Side-chain swaps in a nanobody against FK506-binding protein 2

The target was FK506-binding protein 2 from Candida glabrata.

Target sequence: SKSKSDGLKFEITKKIPISKCKLKALPGDMVSVHYTGSLAENGKVFDSSLRRNEPIQFKLGAGQVIAGWEQGITGMCLGEKRTLHIPPELAYGSRGAGGVIPPNAVLDFDVELVDIARN

Starting nanobody, numbered sequentially rather than by an antibody scheme: QVQLQESGGGLVQAGGSLRLSCAASGYNFEDYALGWYRQAPGKEREFVAAIWNEGLTYYADSVKGRFTISRDNAKNTVYLQMNSLKPEDTAVYYCAAERIEGGRPYQYWGQGTQVTVSS

Structure prediction before any mutation:
């Protein structure tokens, strides 16, 4: 049967073995993430933390980032890398983001979880 | 320090053409989409067209086939060729430089230039 694909998809591009996965990102954590974001349509990179050599830091589950990030980063092991394929309803939707993200854009993000701070 | 200066607005009859220019200074906008928005009285400012440094373009559906955006990287200038103008194109046209960093838009705006299309 044909599987309907209308949510987040991702691939693990650097796997952390179970024995070395000391900490997984959970809602409520303060996470630090290196990323490169591109439009799936044409591969145009629109943002990257690597240009600044400084990860973005945010509280997971607090609505501070697009929903596709919250879903795609939750459960990552510290040090893990993923490529996130984010449909528009989990990103910038039909409005887009100015002249940078067109309407209804599917986004690809390469992400690396570089730190977790937990109370 | 950063300036976006529009020129080329004016009064034109329906069916006519205008070419808007926007000179950017004080910044290297290599990582920005340069583009145009417009705002008619009583309406929200709306996206018109954008162009990336490498030449990739985006247009609002309402102007596709009539407007052409281009940029001259040596002059750090973006142009909007507006053909087959309609009274509905009447608006203040704003030049913009935009990027996204960490999911947040950063925008620089020009002062705007009036385009009036008479029937």
């Amino acid at each position: 049967s044909k599987s309907k694909s209308d949510g987040l998809k991702f691939e693990i591009t650097k796997k952390i073995p179970i024995s070395k996965c000391k900490l997984k990102a959970l809602p409520g954590d303060m996470v630090s993430v290196h990323y490169t974001g591109s439009l799936a349509e044409n591969g145009k990179v629109f943002d990257s933390s690597l240009r600044r050599n400084e990860p973005i830091q945010f509280k997971l589950g607090a609505g501070q980032v697009i929903a596709g990030w919250e879903q795609g980063i939750t459960g990552m092991c510290l040090g893990e890398k993923r490529t996130l394929h984010i449909p528009p309803e989990l990103a910038y939707g039909s409005r887009g983001a100015g002249g940078v993200i067109p309407p209804n854009a599917v986004l690809d993000f390469d992400v690396e979880l570089v730190d977790i701070a937990r109370n | 320090q950063v300036q976006l200066q529009e020129s080329g607005g004016g009064l034109v009859q329906a069916g006519g053409s205008l070419r808007l220019s926007c000179a950017a200074s004080g910044y290297n906008f290599e990582d920005y989409a340069l583009g145009w928005y417009r705002q008619a009285p009583g309406k929200e400012r709306e996206f018109v067209a954008a162009i990336w440094n490498e030449g990739l373009t985006y247009y609002a559906d309402s102007v596709k086939g009539r407007f052409t955006i281009s940029r001259d990287n040596a002059k750090n200038t973006v142009y909007l060729q507006m053909n087959s103008l309609k009274p509905e194109d009447t608006a203040v046209y704003y030049c913009a430089a935009e990027r996204i960093e960490g999911g947040r838009p950063y925008q620089y705006w020009g002062q705007g230039t009036q385009v009036t299309v008479s029937s």

All structures and binding outcomes here were predicted by computer, not measured.

Round 1. Asn53Val/Tyr58Arg/Gly103Leu in the binder was predicted to help binding. Leu103 kept the glycine's backbone hydrogen bond to target Tyr92, added one to Asp47, and reached the target's hydrophobic Val65, Trp69 and Phe109. Arg58 traded the tyrosine's hydrogen bond to target Asn42 for one to the Gly98 backbone, while binder position 53 made no lasting contact either way. Filling a hydrophobic pocket was a plausible source of the gain, although no swap was tested alone. All three entered the working design.

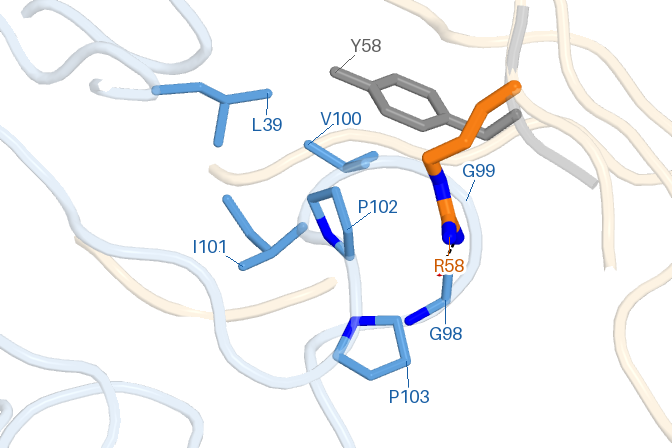
Tyr58Arg beside target Gly98, Gly99 and Pro102, with the old side chain gray, the new one orange and target residues blue. These views use one predicted model apiece and draw its polar contacts as dashes; a bond that most other predictions lack is treated as absent in the text.

Round 2. The Arg58Gln variant's affinity was estimated to be far lower than that of the working design. Arginine had bonded to the target's Gly98 backbone and rested against Gly99 and Pro102. With glutamine, the binder could not be placed reliably, so the structural cause remained uncertain. Arg58 stayed.

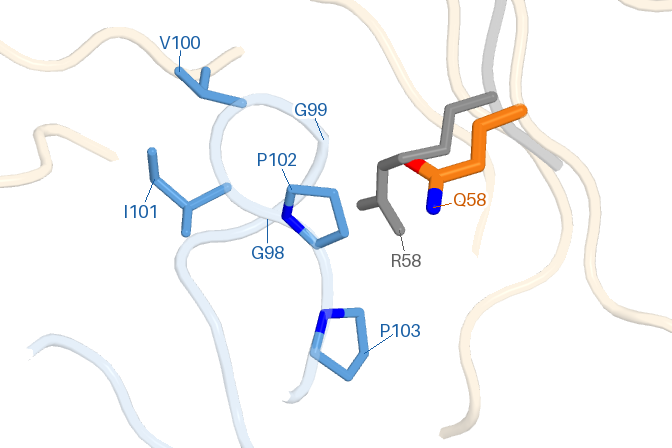
Arg58Gln beside the target loop from Gly98 to Pro103.

Round 3. With Trp52Tyr/Glu101Tyr/Gly102Leu, the modelled interaction suffered badly. The swaps replaced a tryptophan lying against target Lys44 and Val100, an acid paired with target Arg52, and a glycine whose backbone bonded to target Tyr35 and Asp47. No trustworthy pose emerged to suggest which change mattered, and the set was dropped.

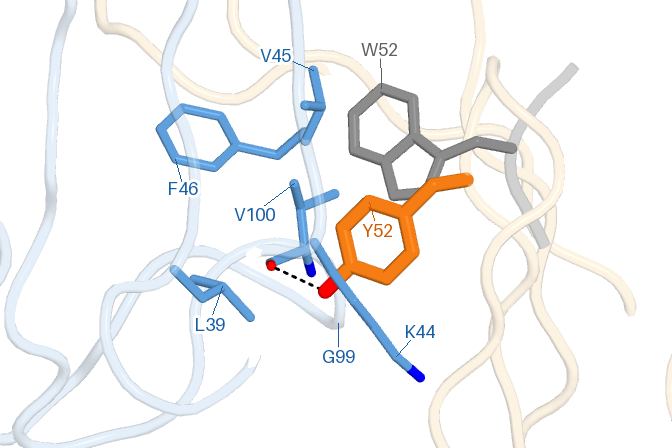
Trp52Tyr near target Lys44, Phe46 and Val100, with the old binder overlaid on the new pose.

Round 4. According to the prediction, the Trp52Ser variant bound far worse than the working design. Serine still touched target Val100 and bonded to the Phe46 backbone, but the binder shifted. Its Glu54 lost a salt bridge to target Lys44, and its Arg58 and Glu98 lost backbone partners at target Gly98 and Gly99. The large tryptophan ring, which was kept, probably helped seat the binder.

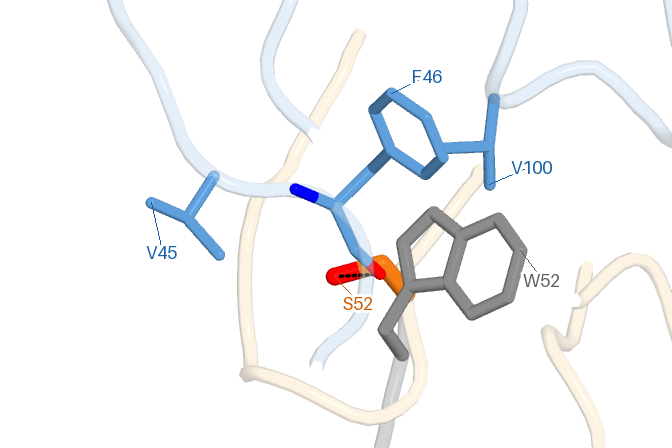
Trp52Ser near target Val45, Phe46 and Val100, with the old binder overlaid on the new pose.

Round 5. Glu54Asp/Ile100Tyr/Glu101Arg strongly disfavored predicted binding. The shorter Asp54 no longer reached target Lys44, and Arg101 put a positive charge beside target Arg52, where there had been a salt bridge. Tyr100 kept the isoleucine's contacts and added a hydrogen bond to the target's Ala97 backbone. The disrupted charge pairs may have outweighed that addition, and none of the swaps was kept.

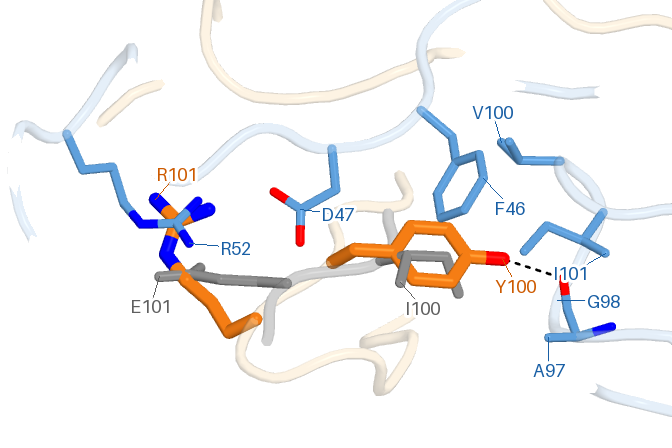
Ile100Tyr/Glu101Arg among target Phe46, Asp47, Arg52 and Ala97.

Round 6. Arg58Asn/Glu98Met/Arg99Gln seemed, in the model, to hurt binding severely. Binder Arg58 and Glu98 had hydrogen-bonded to the target backbone at Gly98 and Gly99, whereas Arg99 had only grazed target Val100. Methionine is a poor substitute for a hydrogen-bonding carboxylate, but without a dependable pose that explanation stayed conjectural. The variant was discarded.

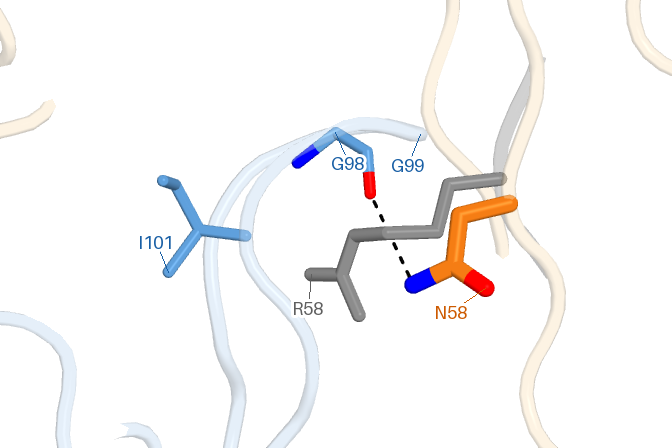
Arg58Asn near target Gly98, Gly99 and Ile101, with the old binder overlaid on the new pose.

Round 7. For Arg58Ile/Arg99Asp/Ile100Glu, estimated affinity fell far below that of the working design, which stood unchanged. Binder Ile100 had nestled among target Phe46, Asp47, Val100 and Ile101, a largely hydrophobic patch with one acid that would probably suit glutamate poorly. Isoleucine also lacked Arg58's hydrogen-bonding group. The new pose was too uncertain to confirm either reason.

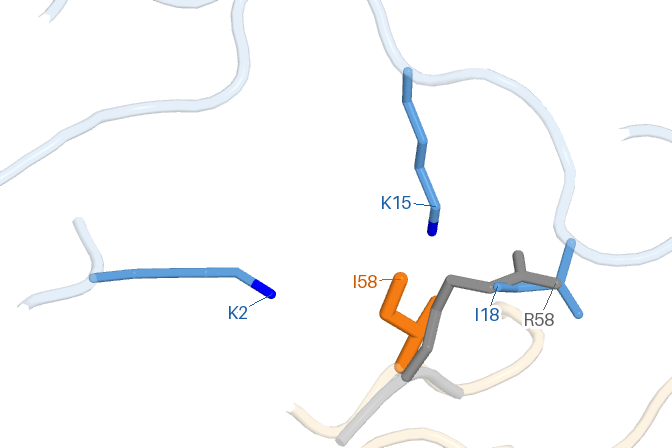
Arg58Ile with target Lys2, Lys15 and Ile18, the old binder overlaid on the new pose.

Round 8. With Asp31Leu/Pro105Leu, the predicted interaction benefited. Leu31 lay against target Arg51 in place of a salt bridge, and Leu105 settled onto target Ala97, which proline had scarcely reached. Exposed salt bridges often contribute little because water competes for both charges, so the added nonpolar contact may have been a good trade. Both swaps joined the working design, their separate shares unknown.

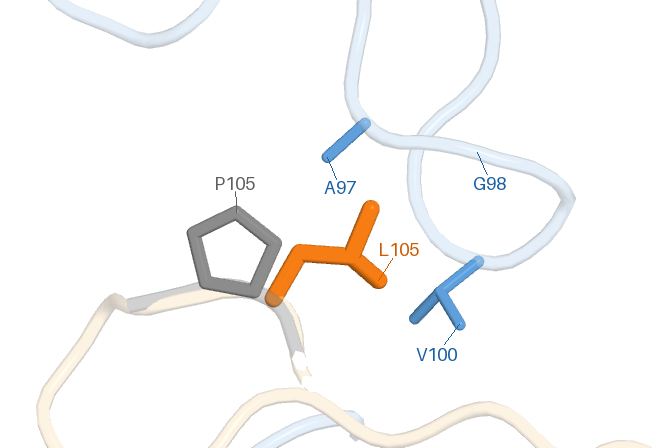
Pro105Leu beside target Ala97, Gly98 and Val100.

Round 9. The Ile100Phe/Glu101Asp/Gly102Leu variant was predicted to bind worse than the working design and was set aside. Phe100 added contact with target Tyr92, but Asp101 did not hold target Arg52. Leu102 touched target Ile56 while losing the glycine's backbone bonds to Tyr35 and Asp47, and binder Leu103 also lost its bond to Asp47. The extra bulk may have unseated this stretch of CDR3, the binder's third binding loop.

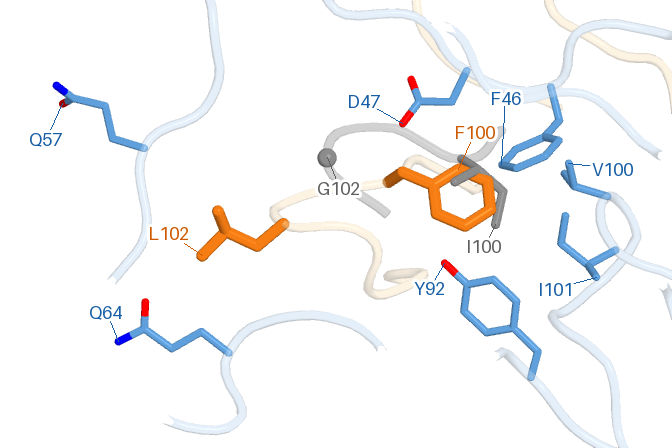
Ile100Phe/Gly102Leu among target Phe46, Asp47, Gln57 and Tyr92.

Round 10. Glu54Gly disfavored binding in the prediction. The binder's glutamate had formed a salt bridge with target Lys44, and glycine offered no stable contact in return. This lone swap suggested that the charge pair was useful, though added loop flexibility could also have contributed. Glu54 was retained.

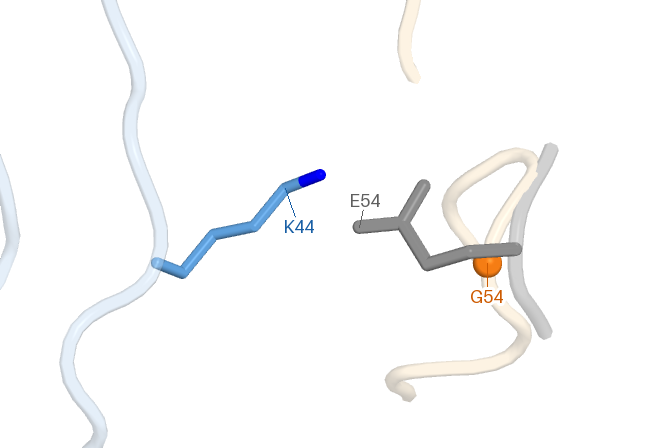
Glu54Gly beside target Lys44.

Round 11. Leu103Trp was predicted to hurt binding. Tryptophan kept the contacts with target Val65, Trp69 and Phe109 and added Ile66, but its backbone no longer bonded to target Asp47, with which binder Ile100 also lost touch. The larger ring perhaps fitted the pocket only by displacing the loop. Leu103 stayed.

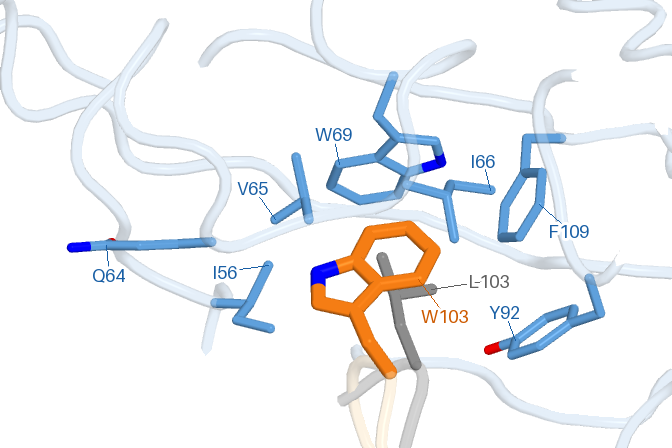
Leu103Trp among target Val65, Ile66, Trp69, Tyr92 and Phe109.

Round 12. The Ile100His/Gly102Arg variant's affinity was estimated to be much lower than that of the working design. His100 touched the same residues as isoleucine, but with a more polar ring. Arg102 preserved the backbone bonds and formed a salt bridge with the target's own Glu54, yet sat near the positive target Arg52. Repulsion or the cost of burying polar groups might have explained the loss. Neither swap was adopted.

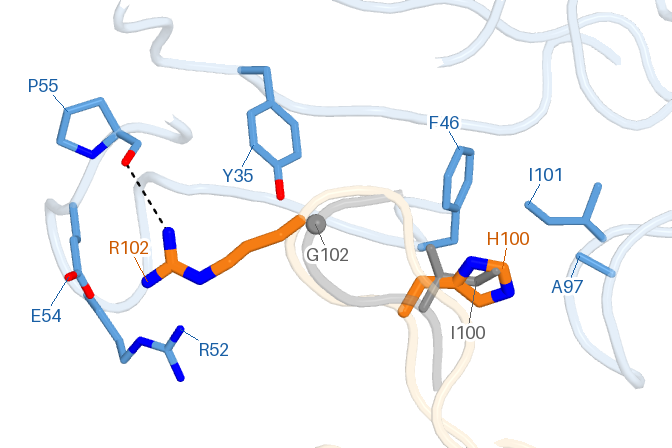
Ile100His/Gly102Arg among target Tyr35, Phe46, Arg52 and Glu54.

Round 13. With Arg58Asn/Ile100Phe/Glu101Asp, the computed interaction was essentially unaffected, and the working design was left as it was. Asn58 bonded to the target's Gly99 backbone in place of arginine's contact with Pro102. Phe100 additionally reached target Tyr92 and Ala97, and Asp101 held the bridge to target Arg52. Asn58 and Phe100 were therefore tolerable in this combination, although gains and losses could have cancelled.

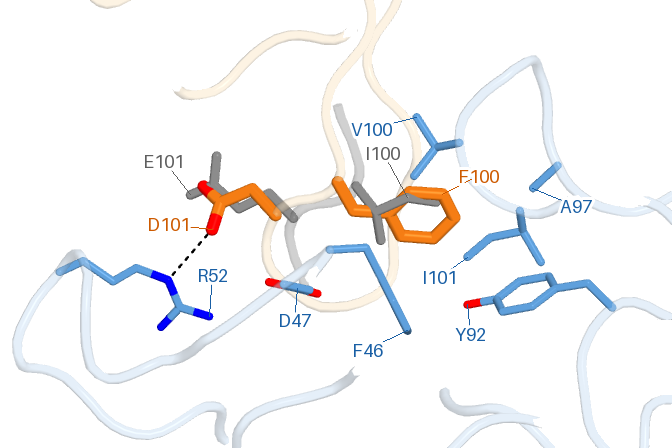
Ile100Phe/Glu101Asp among target Phe46, Asp47, Arg52 and Tyr92.

Round 14. According to the model, Leu56Trp/Ile100Thr bound far worse than the working design. Trp56 leaned on target Lys44 as leucine had. Thr100 bonded to the target's Phe46 backbone but gave up packing against Phe46 and Ile101, and binder Glu101 lost its salt bridge. Poorer hydrophobic filling was a likely contributor, though Trp56 could not be cleared. Both were dropped.

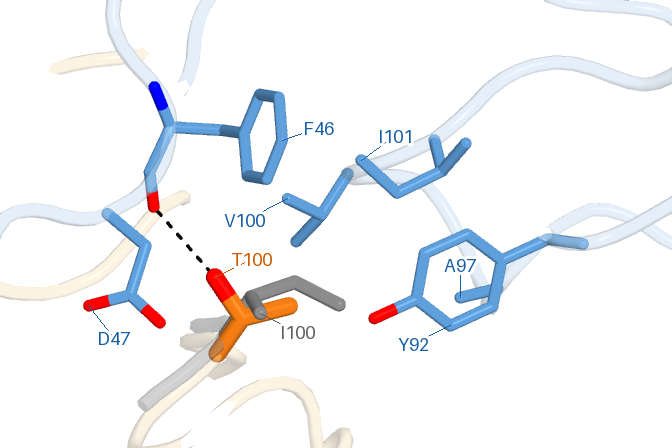
Ile100Thr among target Phe46, Asp47, Val100 and Ile101.

Round 15. Trp52Tyr on its own disfavored predicted binding. Tyrosine kept the contacts with target Lys44 and Val100 and added hydrogen bonds to the Gly99 and Val100 backbone, while binder Leu56 came away from Lys44. The new bonds apparently did not compensate for losing the broader ring, so Trp52 remained.

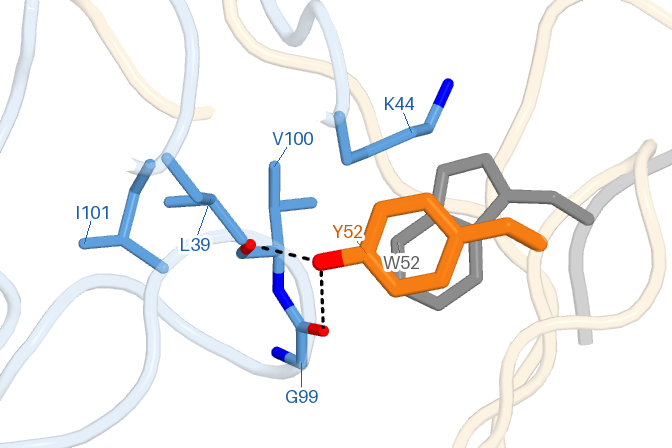
Trp52Tyr beside target Lys44, Gly99 and Val100.

Round 16. Trp52Asp/Glu101Tyr appeared in the prediction to hurt binding. Asp52 formed a salt bridge with target Lys44, but binder Glu54 lost its own bridge to that lysine and Leu56 lost contact with it. Tyr101 touched target Arg52 without pairing its charge. The new bridge seemed merely to replace an existing one, and the pair was not carried forward.

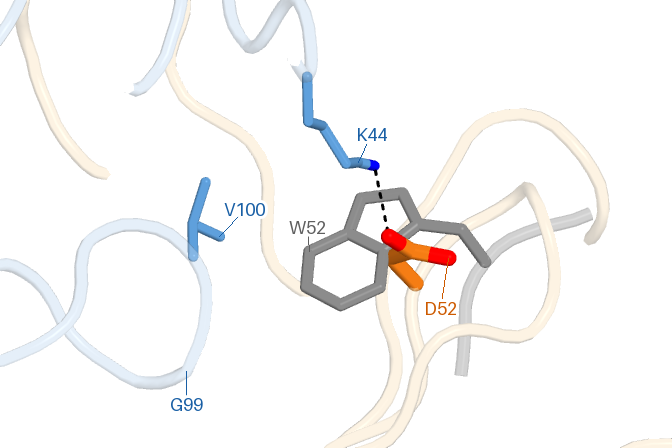
Trp52Asp beside target Lys44, Gly99 and Val100.

Round 17. The Glu101Asp variant's affinity was estimated to be slightly higher than that of the working design. The shorter acid kept the salt bridge to target Arg52, although it stopped packing against that residue and approached the like-charged target Asp47. These contacts did not explain the small gain. Asp101 entered the working design.

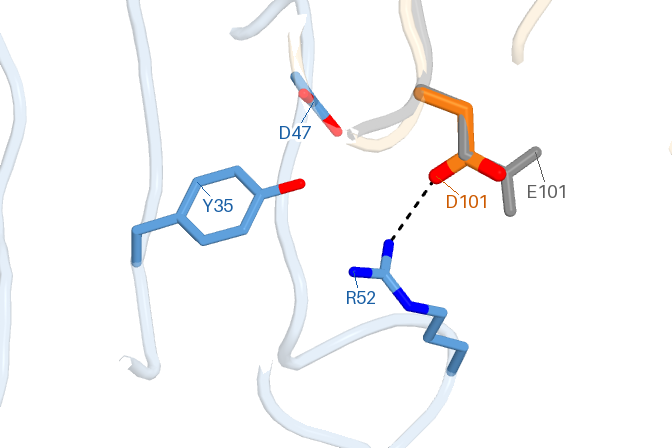
Glu101Asp among target Tyr35, Asp47 and Arg52.

Round 18. When Trp52Tyr was tried with Asp101 in place, the modelled interaction suffered. Tyrosine again bonded to the target backbone at Gly99 and Val100, and binder Leu56 again left target Lys44. Binder Leu31 also lost target Arg51, and Arg58 its bond to target Gly98. The repeat supported a preference for tryptophan, which was kept.

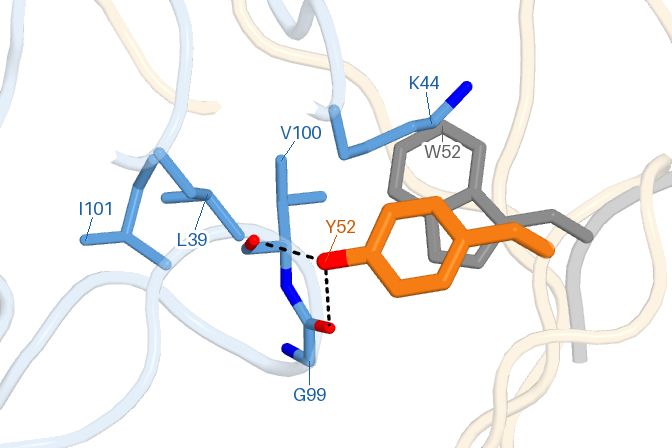
Trp52Tyr among target Leu39, Lys44, Gly99 and Val100.

Round 19. The Trp52Tyr/Leu56Asp/Arg104Lys variant was predicted to bind far worse than the working design. Tyr52 made its familiar hydrogen bonds, and Lys104, like the arginine before it, only brushed the target. Asp56 paired with target Lys44 while binder Glu54 let go of it, suggesting, as in round 16, that neighboring acids competed for one lysine. The set was rejected.

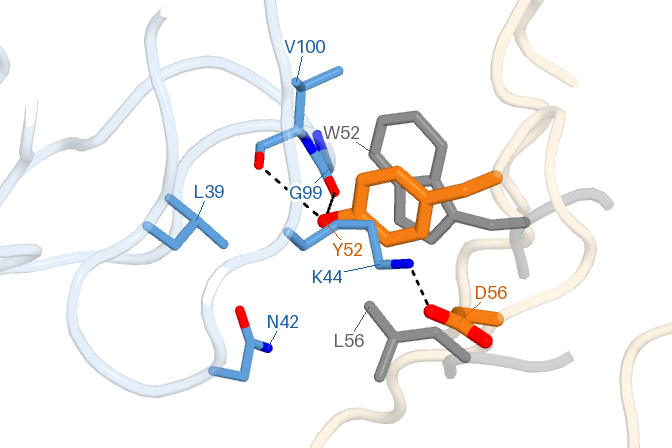
Trp52Tyr/Leu56Asp among target Asn42, Lys44, Gly99 and Val100.

The best design overall was the working design from round 17, carrying Asp31Leu/Asn53Val/Tyr58Arg/Glu101Asp/Gly103Leu/Pro105Leu. It was predicted to bind far better than the starting nanobody, with a confidently modelled interface.

Final sequence: QVQLQESGGGLVQAGGSLRLSCAASGYNFELYALGWYRQAPGKEREFVAAIWVEGLTRYADSVKGRFTISRDNAKNTVYLQMNSLKPEDTAVYYCAAERIDGLRLYQYWGQGTQVTVSS

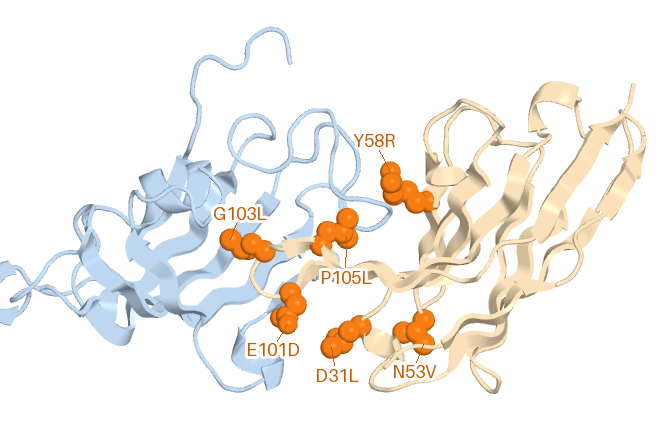
The whole final complex, with the target pale blue, the binder pale orange and side chains that differ from the start as orange spheres.

The predictions favored a binder whose CDR3 combined hydrophobic filling with backbone hydrogen bonds. That meant isoleucine at 100, or possibly phenylalanine, against target Phe46, Val100 and Ile101, followed by an acid at 101 for target Arg52, with aspartate slightly ahead. Glycine suited 102, where the backbone met target Tyr35 and Asp47, and leucine suited 103, in the target's Val65, Trp69 and Phe109 pocket. Leucines at binder positions 31 and 105 were favored as a pair.

Elsewhere, the predictions favored binder Trp52 against target Lys44 and Val100, with Glu54 pairing with that lysine and Leu56 alongside. The target's Gly98 and Gly99 backbone was held by hydrogen bonds from binder Tyr37, Arg58 and Glu98. The changes to avoid were smaller residues at binder position 52, glycine at 54, glutamine at 58 and tryptophan at 103. On the weaker evidence of combined swaps, the predictions also disfavored polar residues at 100, a positive charge at 101, bulk at 102 and a second acid near target Lys44.